A nanobody on the helix and tail of an AP2 domain-containing protein

The surface this nanobody covers lies near the C-terminus of its target, an AP2 domain-containing protein: the end of a helix and the loop that trails from it. All structures and binding outcomes here come from a model, and none has been measured.

Target sequence: MEKQNNRVSVYKGVGWHREQQKWRSSVSQSGVKYDCGYHDSEREAAKARDRKILALGLSKSLQILKPVE

Starting nanobody: QVQLQESGGGLVQAGGSLRLSCAASGRTSSIIAMGWFRQAPGKEREFVATIILADGYTYYTDSVKGRFTISRDNAKNTVYLQMNSLKPDDTAVYYCAALTPKGLGLGKVNAYAYWGQGTQVTVSS

Computed backbone of the complex, before any changes:
């Protein structure tokens, strides 16, 4: 079965992974790339990236998991 | 600017359970995550569990996985730590802490800007 490509995300560090047919996210800092896994939606991939930033204390902006009001 | 009030500590036999609560007040709109740290006599304060308030994602230190559950009630600005299958090694003062944008690192003591006064948990043999 032919795999789909050319899917683009509005979230930083989120891309379509052709082999897995899922959204993949990552975040890089100081030459190190942190894999944030594969997800069924762009939003979940972006949340996973935010969780990685929070967990490791990276100097990157959060896109979704901002303070609750 | 943020006040944290713990409750629920006490003395329990090994294998028992306790539930800790932490209520946040003041300028709570800046809080990203709330969690629990503990300090046993003669040891450094160590990470136990934290919850991201926006989506409820949880993170635990390995020694408590499967035994402790952190949860939240955003309407009450409160988090809970359900501690089951308690062991004497869990004896410590348990501190509630709040993470804000000023510091990041869910398991890092120095990342958390606000702290409660602590509640004693003692697990006897």
């Amino acid at each position: 079965m032919e795999k789909q490509n050319n899917r683009v995300s509005v979230y930083k560090g989120v891309g379509w992974h052709r082999e897995q047919q899922k959204w993949r996210s990552s975040v890089s800092q100081s030459g190190v790339k942190y894999d944030c896994g594969y997800h069924d939606s762009e939003r979940e991939a972006a949340k996973a990236r935010d969780r990685k930033i929070l967990a490791l204390g990276l100097s990157k902006s959060l896109q979704i998991l901002k303070p609750v009001e | 600017q943020v006040q944290l009030q713990e409750s629920g500590g006490g003395l329990v036999q090994a294998g028992g359970s306790l539930r800790l609560s932490c209520a946040a007040s003041g300028r709570t709109s800046s809080i990203i995550a709330m969690g629990w740290f503990r300090q046993a006599p003669g040891k450094e304060r160590e990470f136990v569990a934290t919850i991201i308030l926006a989506d409820g994602y949880t993170y635990y230190t390995d020694s408590v996985k499967g035994r402790f559950t952190i949860s939240r009630d955003n309407a009450k600005n409160t988090v809970y730590l359900q501690m089951n299958s308690l062991k004497p090694d869990d004896t410590a003062v348990y501190y509630c802490a709040a993470l804000t944008p000023k510091g990041l690192g869910l398991g890092k003591v120095n990342a958390y800007a606000y702290w409660g006064q602590g509640t004693q948990v003692t697990v006897s043999s």

Numbering runs sequentially along each chain, not by an antibody scheme. At the start, the binder's CDR1 lies by the target's Pro67 and Glu69. In CDR2, Ile52 meets target Leu54 and Leu65, and Asp55 forms a salt bridge with target Arg51. In CDR3, Gly105 and Leu106 make backbone hydrogen bonds with target Leu54. Each candidate is built on the current lead, the best design so far, and compared with it.

What comes of Ile32→Leu, in a CDR1 residue resting on the target's Leu54 and Pro67? The edit is predicted to strengthen binding and is kept. Leu32 retains those partners and adds target Leu62 and Lys66, while binder Leu106 gains a backbone hydrogen bond with target Ala55. Leucine branches farther from the backbone, which probably suits this nonpolar patch.

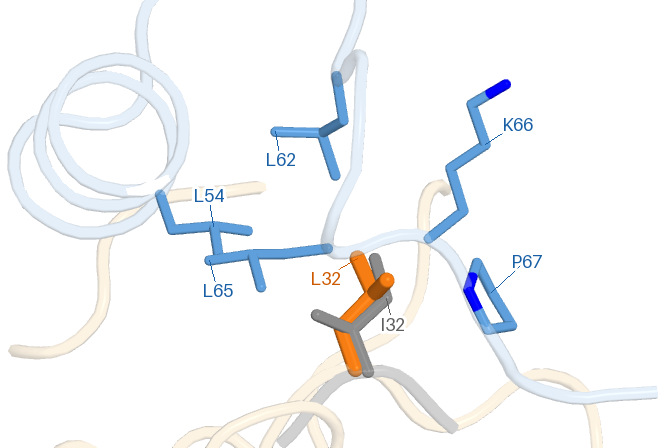
Ile32→Leu beside target Leu54, Leu62, Leu65, Lys66 and Pro67, with the old side chain gray, the new one orange and target residues blue. These views use one predicted model apiece and draw its polar contacts as dashes; the text follows the consensus of the predictions, so the two can differ.

How about Gly107→Phe, at a CDR3 position with no lasting hold on the target? This candidate is more likely to bind, by the model, and becomes the current lead. The ring covers target Ala55, and burying that small nonpolar side chain seems to outweigh the losses: binder Tyr59 eases off Ala55, and binder Lys108 gives up its hydrogen bond to the backbone of target Leu56.

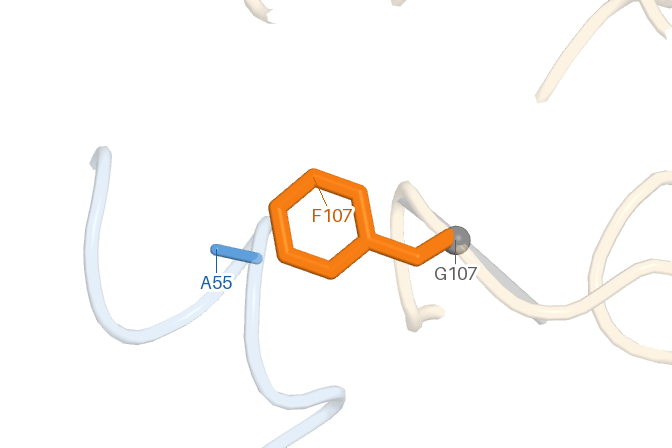
Gly107→Phe beside target Ala55.

What happens with Tyr59→Asp/Leu106→Phe, when Tyr59 only grazes target Arg51 and Ala55, and Leu106 both touches and hydrogen-bonds to Leu54 and Ala55? The pair is computed to be strongly unfavorable. Asp59 finds no partner, Phe106 loses the backbone bond to Ala55, and binder Leu32 leaves Leu54. The larger ring may unseat the loop, or the new charge may be poorly placed; the effects cannot be separated.

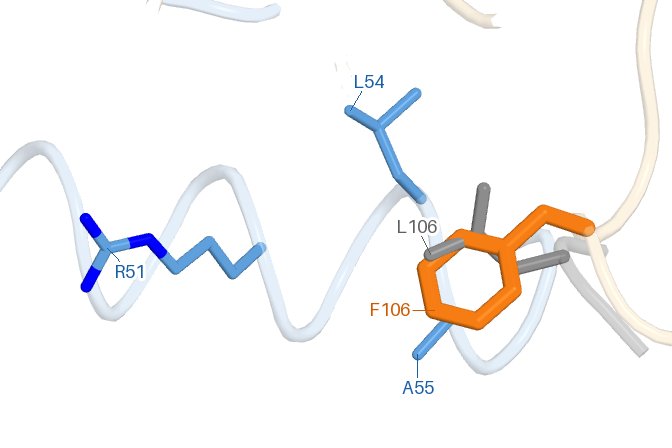
Leu106→Phe with target Arg51, Leu54 and Ala55.

And Tyr59→Thr alone, replacing that same light touch on target Arg51 and Ala55? Binding is predicted to weaken. Threonine, like aspartate, makes no stable contact. The tyrosine ring may shelter the rim of the interface in a way short side chains cannot.

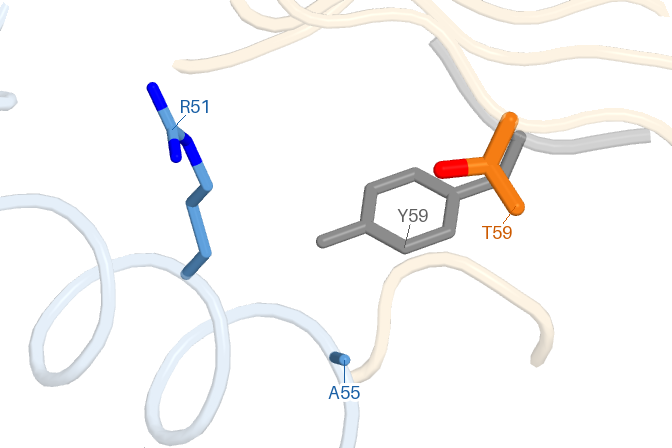
Tyr59→Thr near target Arg51 and Ala55.

Where does Leu104→Gly/Phe107→Tyr lead, given that Leu104 leans on target Gly57 and Phe107 on Ala55? The candidate is less likely to bind, by the model. Gly104 only brushes Leu54 and Gly57, and Tyr107 only brushes Ala55. Binder Gly105 loses its backbone bond to Leu54, Leu32 leaves Leu54, and Ile52 leaves Arg51. A floppier CDR3 could be responsible, as could the added hydroxyl.

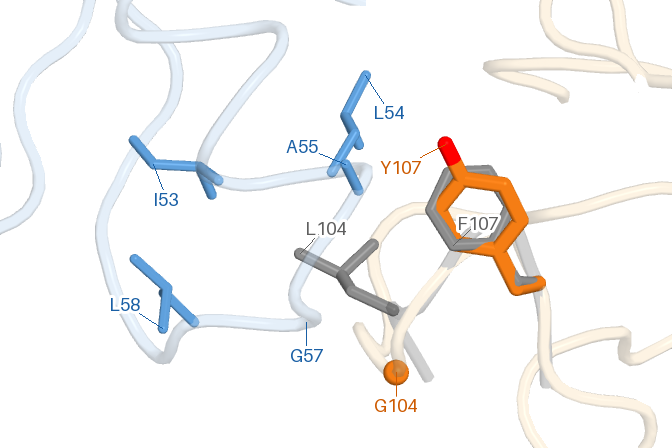
Leu104→Gly/Phe107→Tyr among target Ile53, Leu54, Ala55, Gly57 and Leu58.

What of Gly103→Arg/Leu104→Pro, with Gly103 free of the target and Leu104 against its Gly57? Together they are predicted to diminish binding greatly. Arg103 engages nothing. Pro104 reaches target Leu54 and Gly57, but binder Leu106 loses its bond to Ala55 and Leu32 leaves Leu54. Proline restricts the backbone and may distort the loop, though arginine could share the blame.

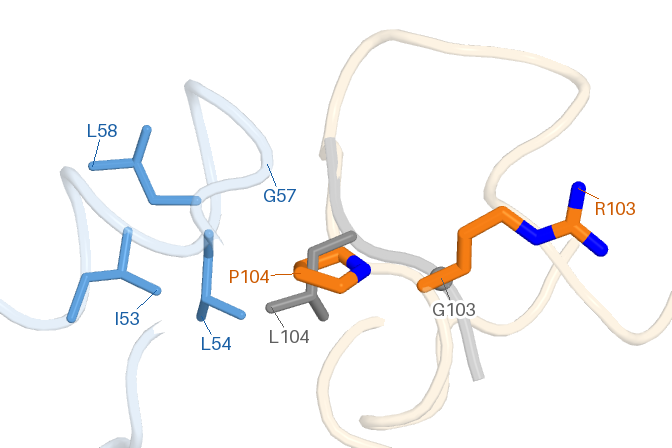
Gly103→Arg/Leu104→Pro near target Ile53, Leu54, Gly57 and Leu58.

What does Tyr57→Phe do, in a CDR2 residue lying along target Arg51? Predicted binding stays about the same, and the current lead stands. Phe57 keeps the contact, suggesting that the hydroxyl is dispensable. An aromatic face is a natural partner for arginine's flat, charged end.

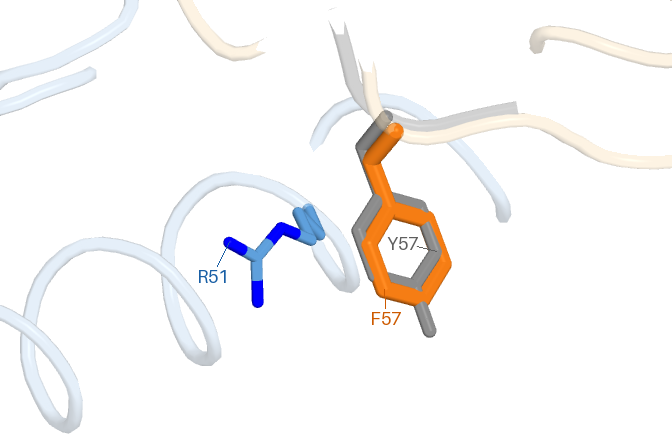
Tyr57→Phe against target Arg51.

How does Ser29→Thr fare, where the serine now skims target Pro67 and Val68? It is computed to be neutral and is not kept. Thr29 rests on Glu69, the target's terminal residue, which is probably too exposed for the contact to be worth much.

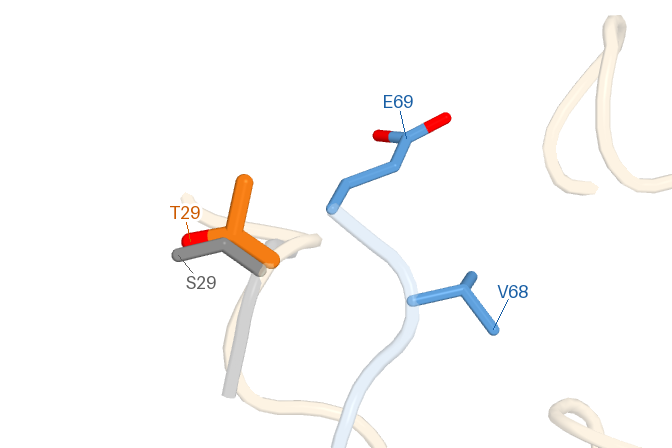
Ser29→Thr by target Val68 and Glu69.

What follows from Ser30→Gly/Tyr57→Leu, with Ser30 at the fringe of target Pro67 and Tyr57 on Arg51? The model finds this candidate far less likely to bind. Gly30 brushes Pro67 and Val68, and Leu57 still meets Arg51, but binder Leu32 leaves Leu54. Leucine may be a poor substitute for a ring against arginine, although this pair alone cannot show that.

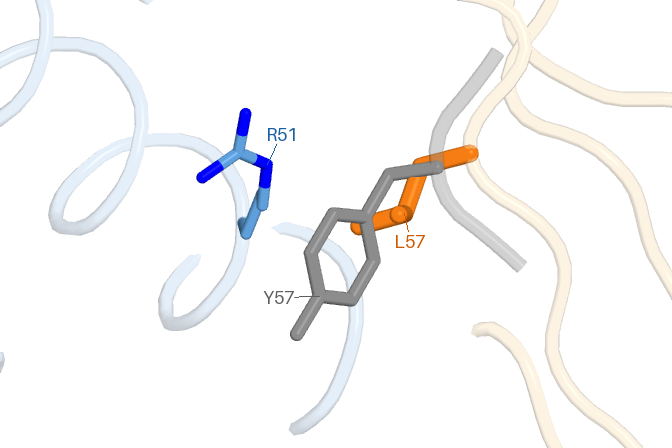
Tyr57→Leu against target Arg51.

What about Ile31→Lys/Gly103→His, where Ile31 hardly reaches target Pro67 and Gly103 has no regular partner? The pair is predicted to boost binding and gives the new current lead. Lys31 makes a backbone-to-backbone hydrogen bond with target Val68, while His103 stays unengaged. Binder Leu53 settles on Val68, Pro101 on Pro67 and Leu104 on Leu54, though Leu32 releases Lys66. The tail appears better seated, but neither edit can be credited alone.

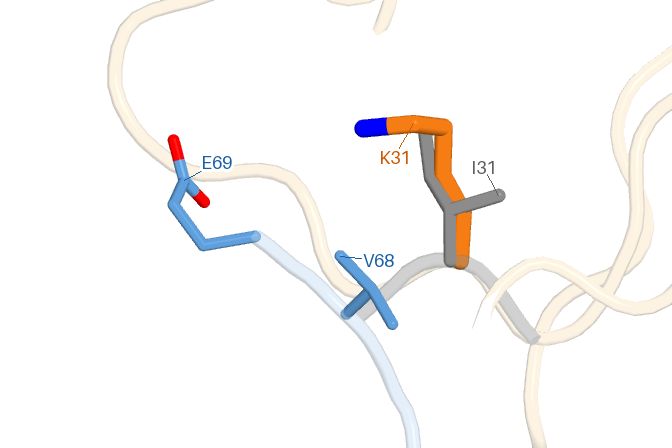
Ile31→Lys beside target Val68 and Glu69.

What is the effect of Pro101→Val, in a CDR3 residue that sits against target Pro67? Binding is predicted to be little changed, so proline stays. Val101 loses the contact, binder Leu32 leaves Leu62, and Leu104 leaves Leu54 and Gly57. In exchange, binder Tyr59 meets Ala55, and Lys102 touches Ile53 and hydrogen-bonds to the backbone of Leu58. Gains and losses apparently cancel.

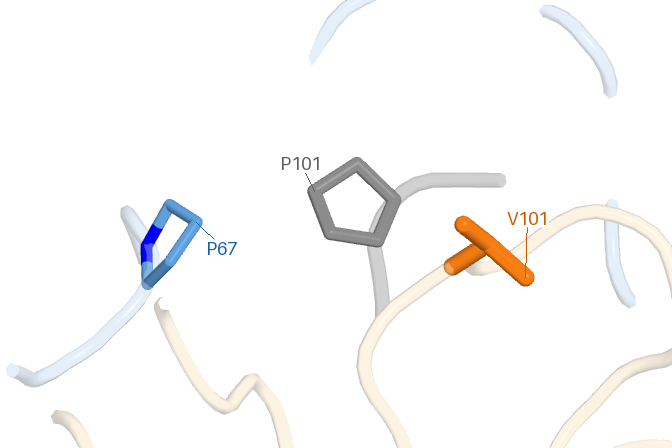
Pro101→Val near target Pro67.

And Ser30→Asn, where the serine lightly touches target Pro67 and Val68? The computed outcome is much the same, and the edit is set aside. Asn30 is just as peripheral, though binder Leu32 regains target Lys66. This edge position seems to ask little of its side chain.

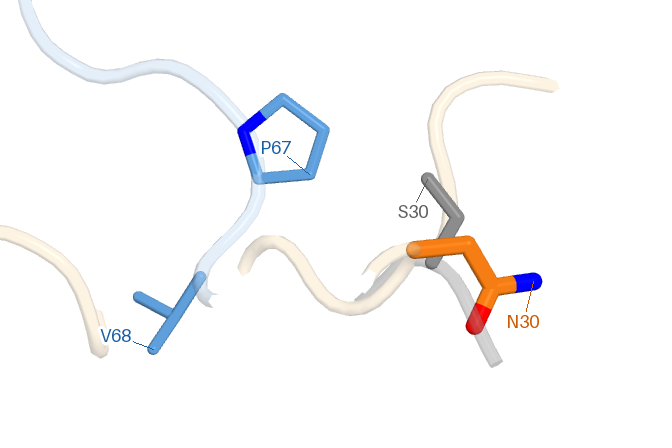
Ser30→Asn near target Pro67 and Val68.

What happens on making Thr28→Asn, in a residue just within reach of target Glu69? By the model, binding is about as likely as before, and the current lead is retained. Asn28 drifts from the target while binder Ser30 gains a hydrogen bond to Glu69. Such an exposed bond competes with water and probably adds little.

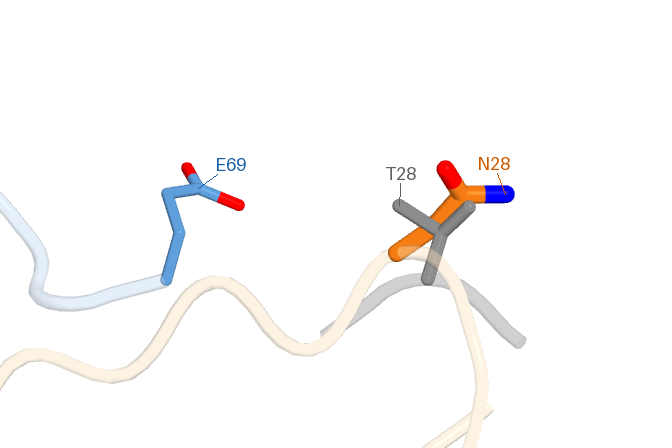
Thr28→Asn near target Glu69.

How does Phe107→Leu turn out, replacing the ring over target Ala55? It is computed to be roughly neutral, and phenylalanine remains. Leu107 only skims Ala55, and binder Leu106 loses its backbone bond there. Binder Tyr59 moves onto Ala55 and Ile52 onto Leu65, which may compensate.

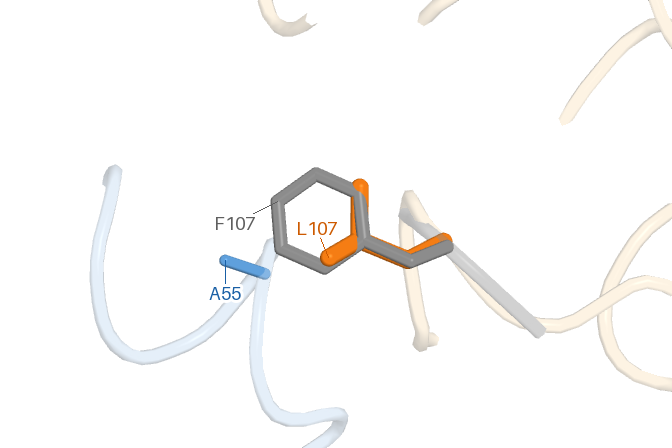
Phe107→Leu beside target Ala55.

What does Leu104→Phe bring, where leucine lies over target Leu54 and Gly57? No clear change in binding is predicted, and leucine is kept. The ring extends to Ile53 and Leu62, and binder Ile52 gains Leu65, but binder Leu32 leaves Leu54. The extra bulk seems to redistribute the packing without improving it.

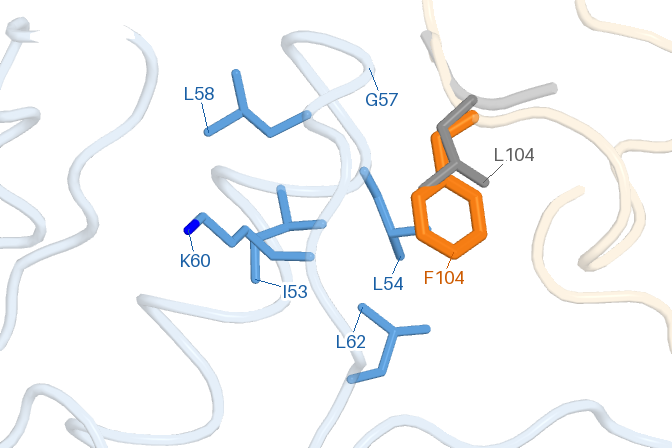
Leu104→Phe among target Ile53, Leu54, Gly57, Leu58, Lys60 and Leu62.

What of Ser30→Gly by itself, at the margin of target Pro67 and Val68? Predicted binding holds steady, and the current lead is unchanged. Gly30 brushes those residues and Glu69. This points to Tyr57→Leu as the likelier cause of the earlier pair's decline, although that pair was built on a different lead.

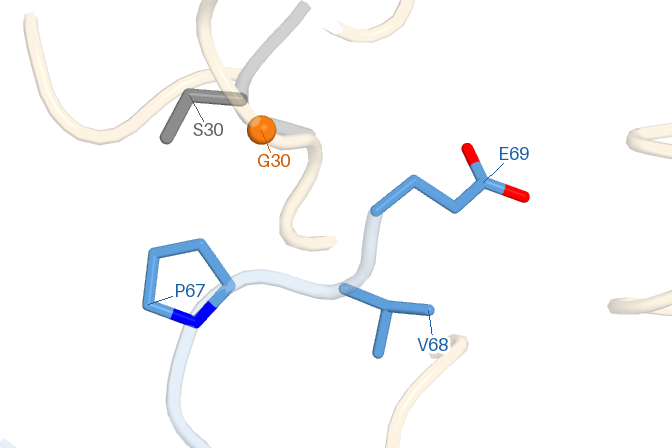
Ser30→Gly near target Pro67, Val68 and Glu69.

The best design overall carries Ile31→Lys/Ile32→Leu/Gly103→His/Gly107→Phe. By the model it is far more likely to bind than the starting nanobody, and its interface is predicted with confidence.

Final nanobody: QVQLQESGGGLVQAGGSLRLSCAASGRTSSKLAMGWFRQAPGKEREFVATIILADGYTYYTDSVKGRFTISRDNAKNTVYLQMNSLKPDDTAVYYCAALTPKHLGLFKVNAYAYWGQGTQVTVSS

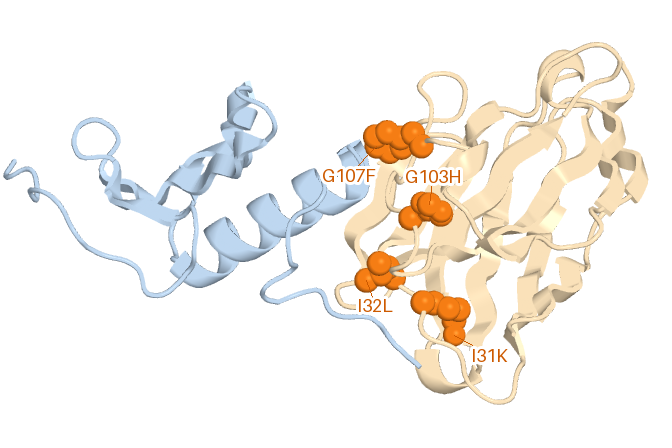
The whole final complex, with the target pale blue, the binder pale orange and side chains that differ from the start as orange spheres.

What, then, does this target want from a binder? The predictions favor nonpolar cover around its Leu54 and Ala55, secured by backbone hydrogen bonds from binder Gly105 and Leu106. They favor leucine at binder position 32, spanning target Leu54, Leu62 and Pro67, and a sizeable hydrophobic side chain at 104 and 107, where leucine and phenylalanine perform alike. Beside target Arg51 they favor an aromatic ring at binder position 57 and tyrosine at 59; the Asp55 salt bridge is present in the final design but was never varied.

Along the target's tail, the favored design bonds the backbone of Lys31 to Val68, with Lys31 and His103 supported only as a pair. The edits tried at binder positions 28 to 30 offer no predicted gain. The predictions argue against short polar residues at 59 and probably against leucine at 57. Glycine or proline at 104, arginine at 103, phenylalanine at 106 and tyrosine at 107 also call for caution, though each appears only within an unfavorable pair.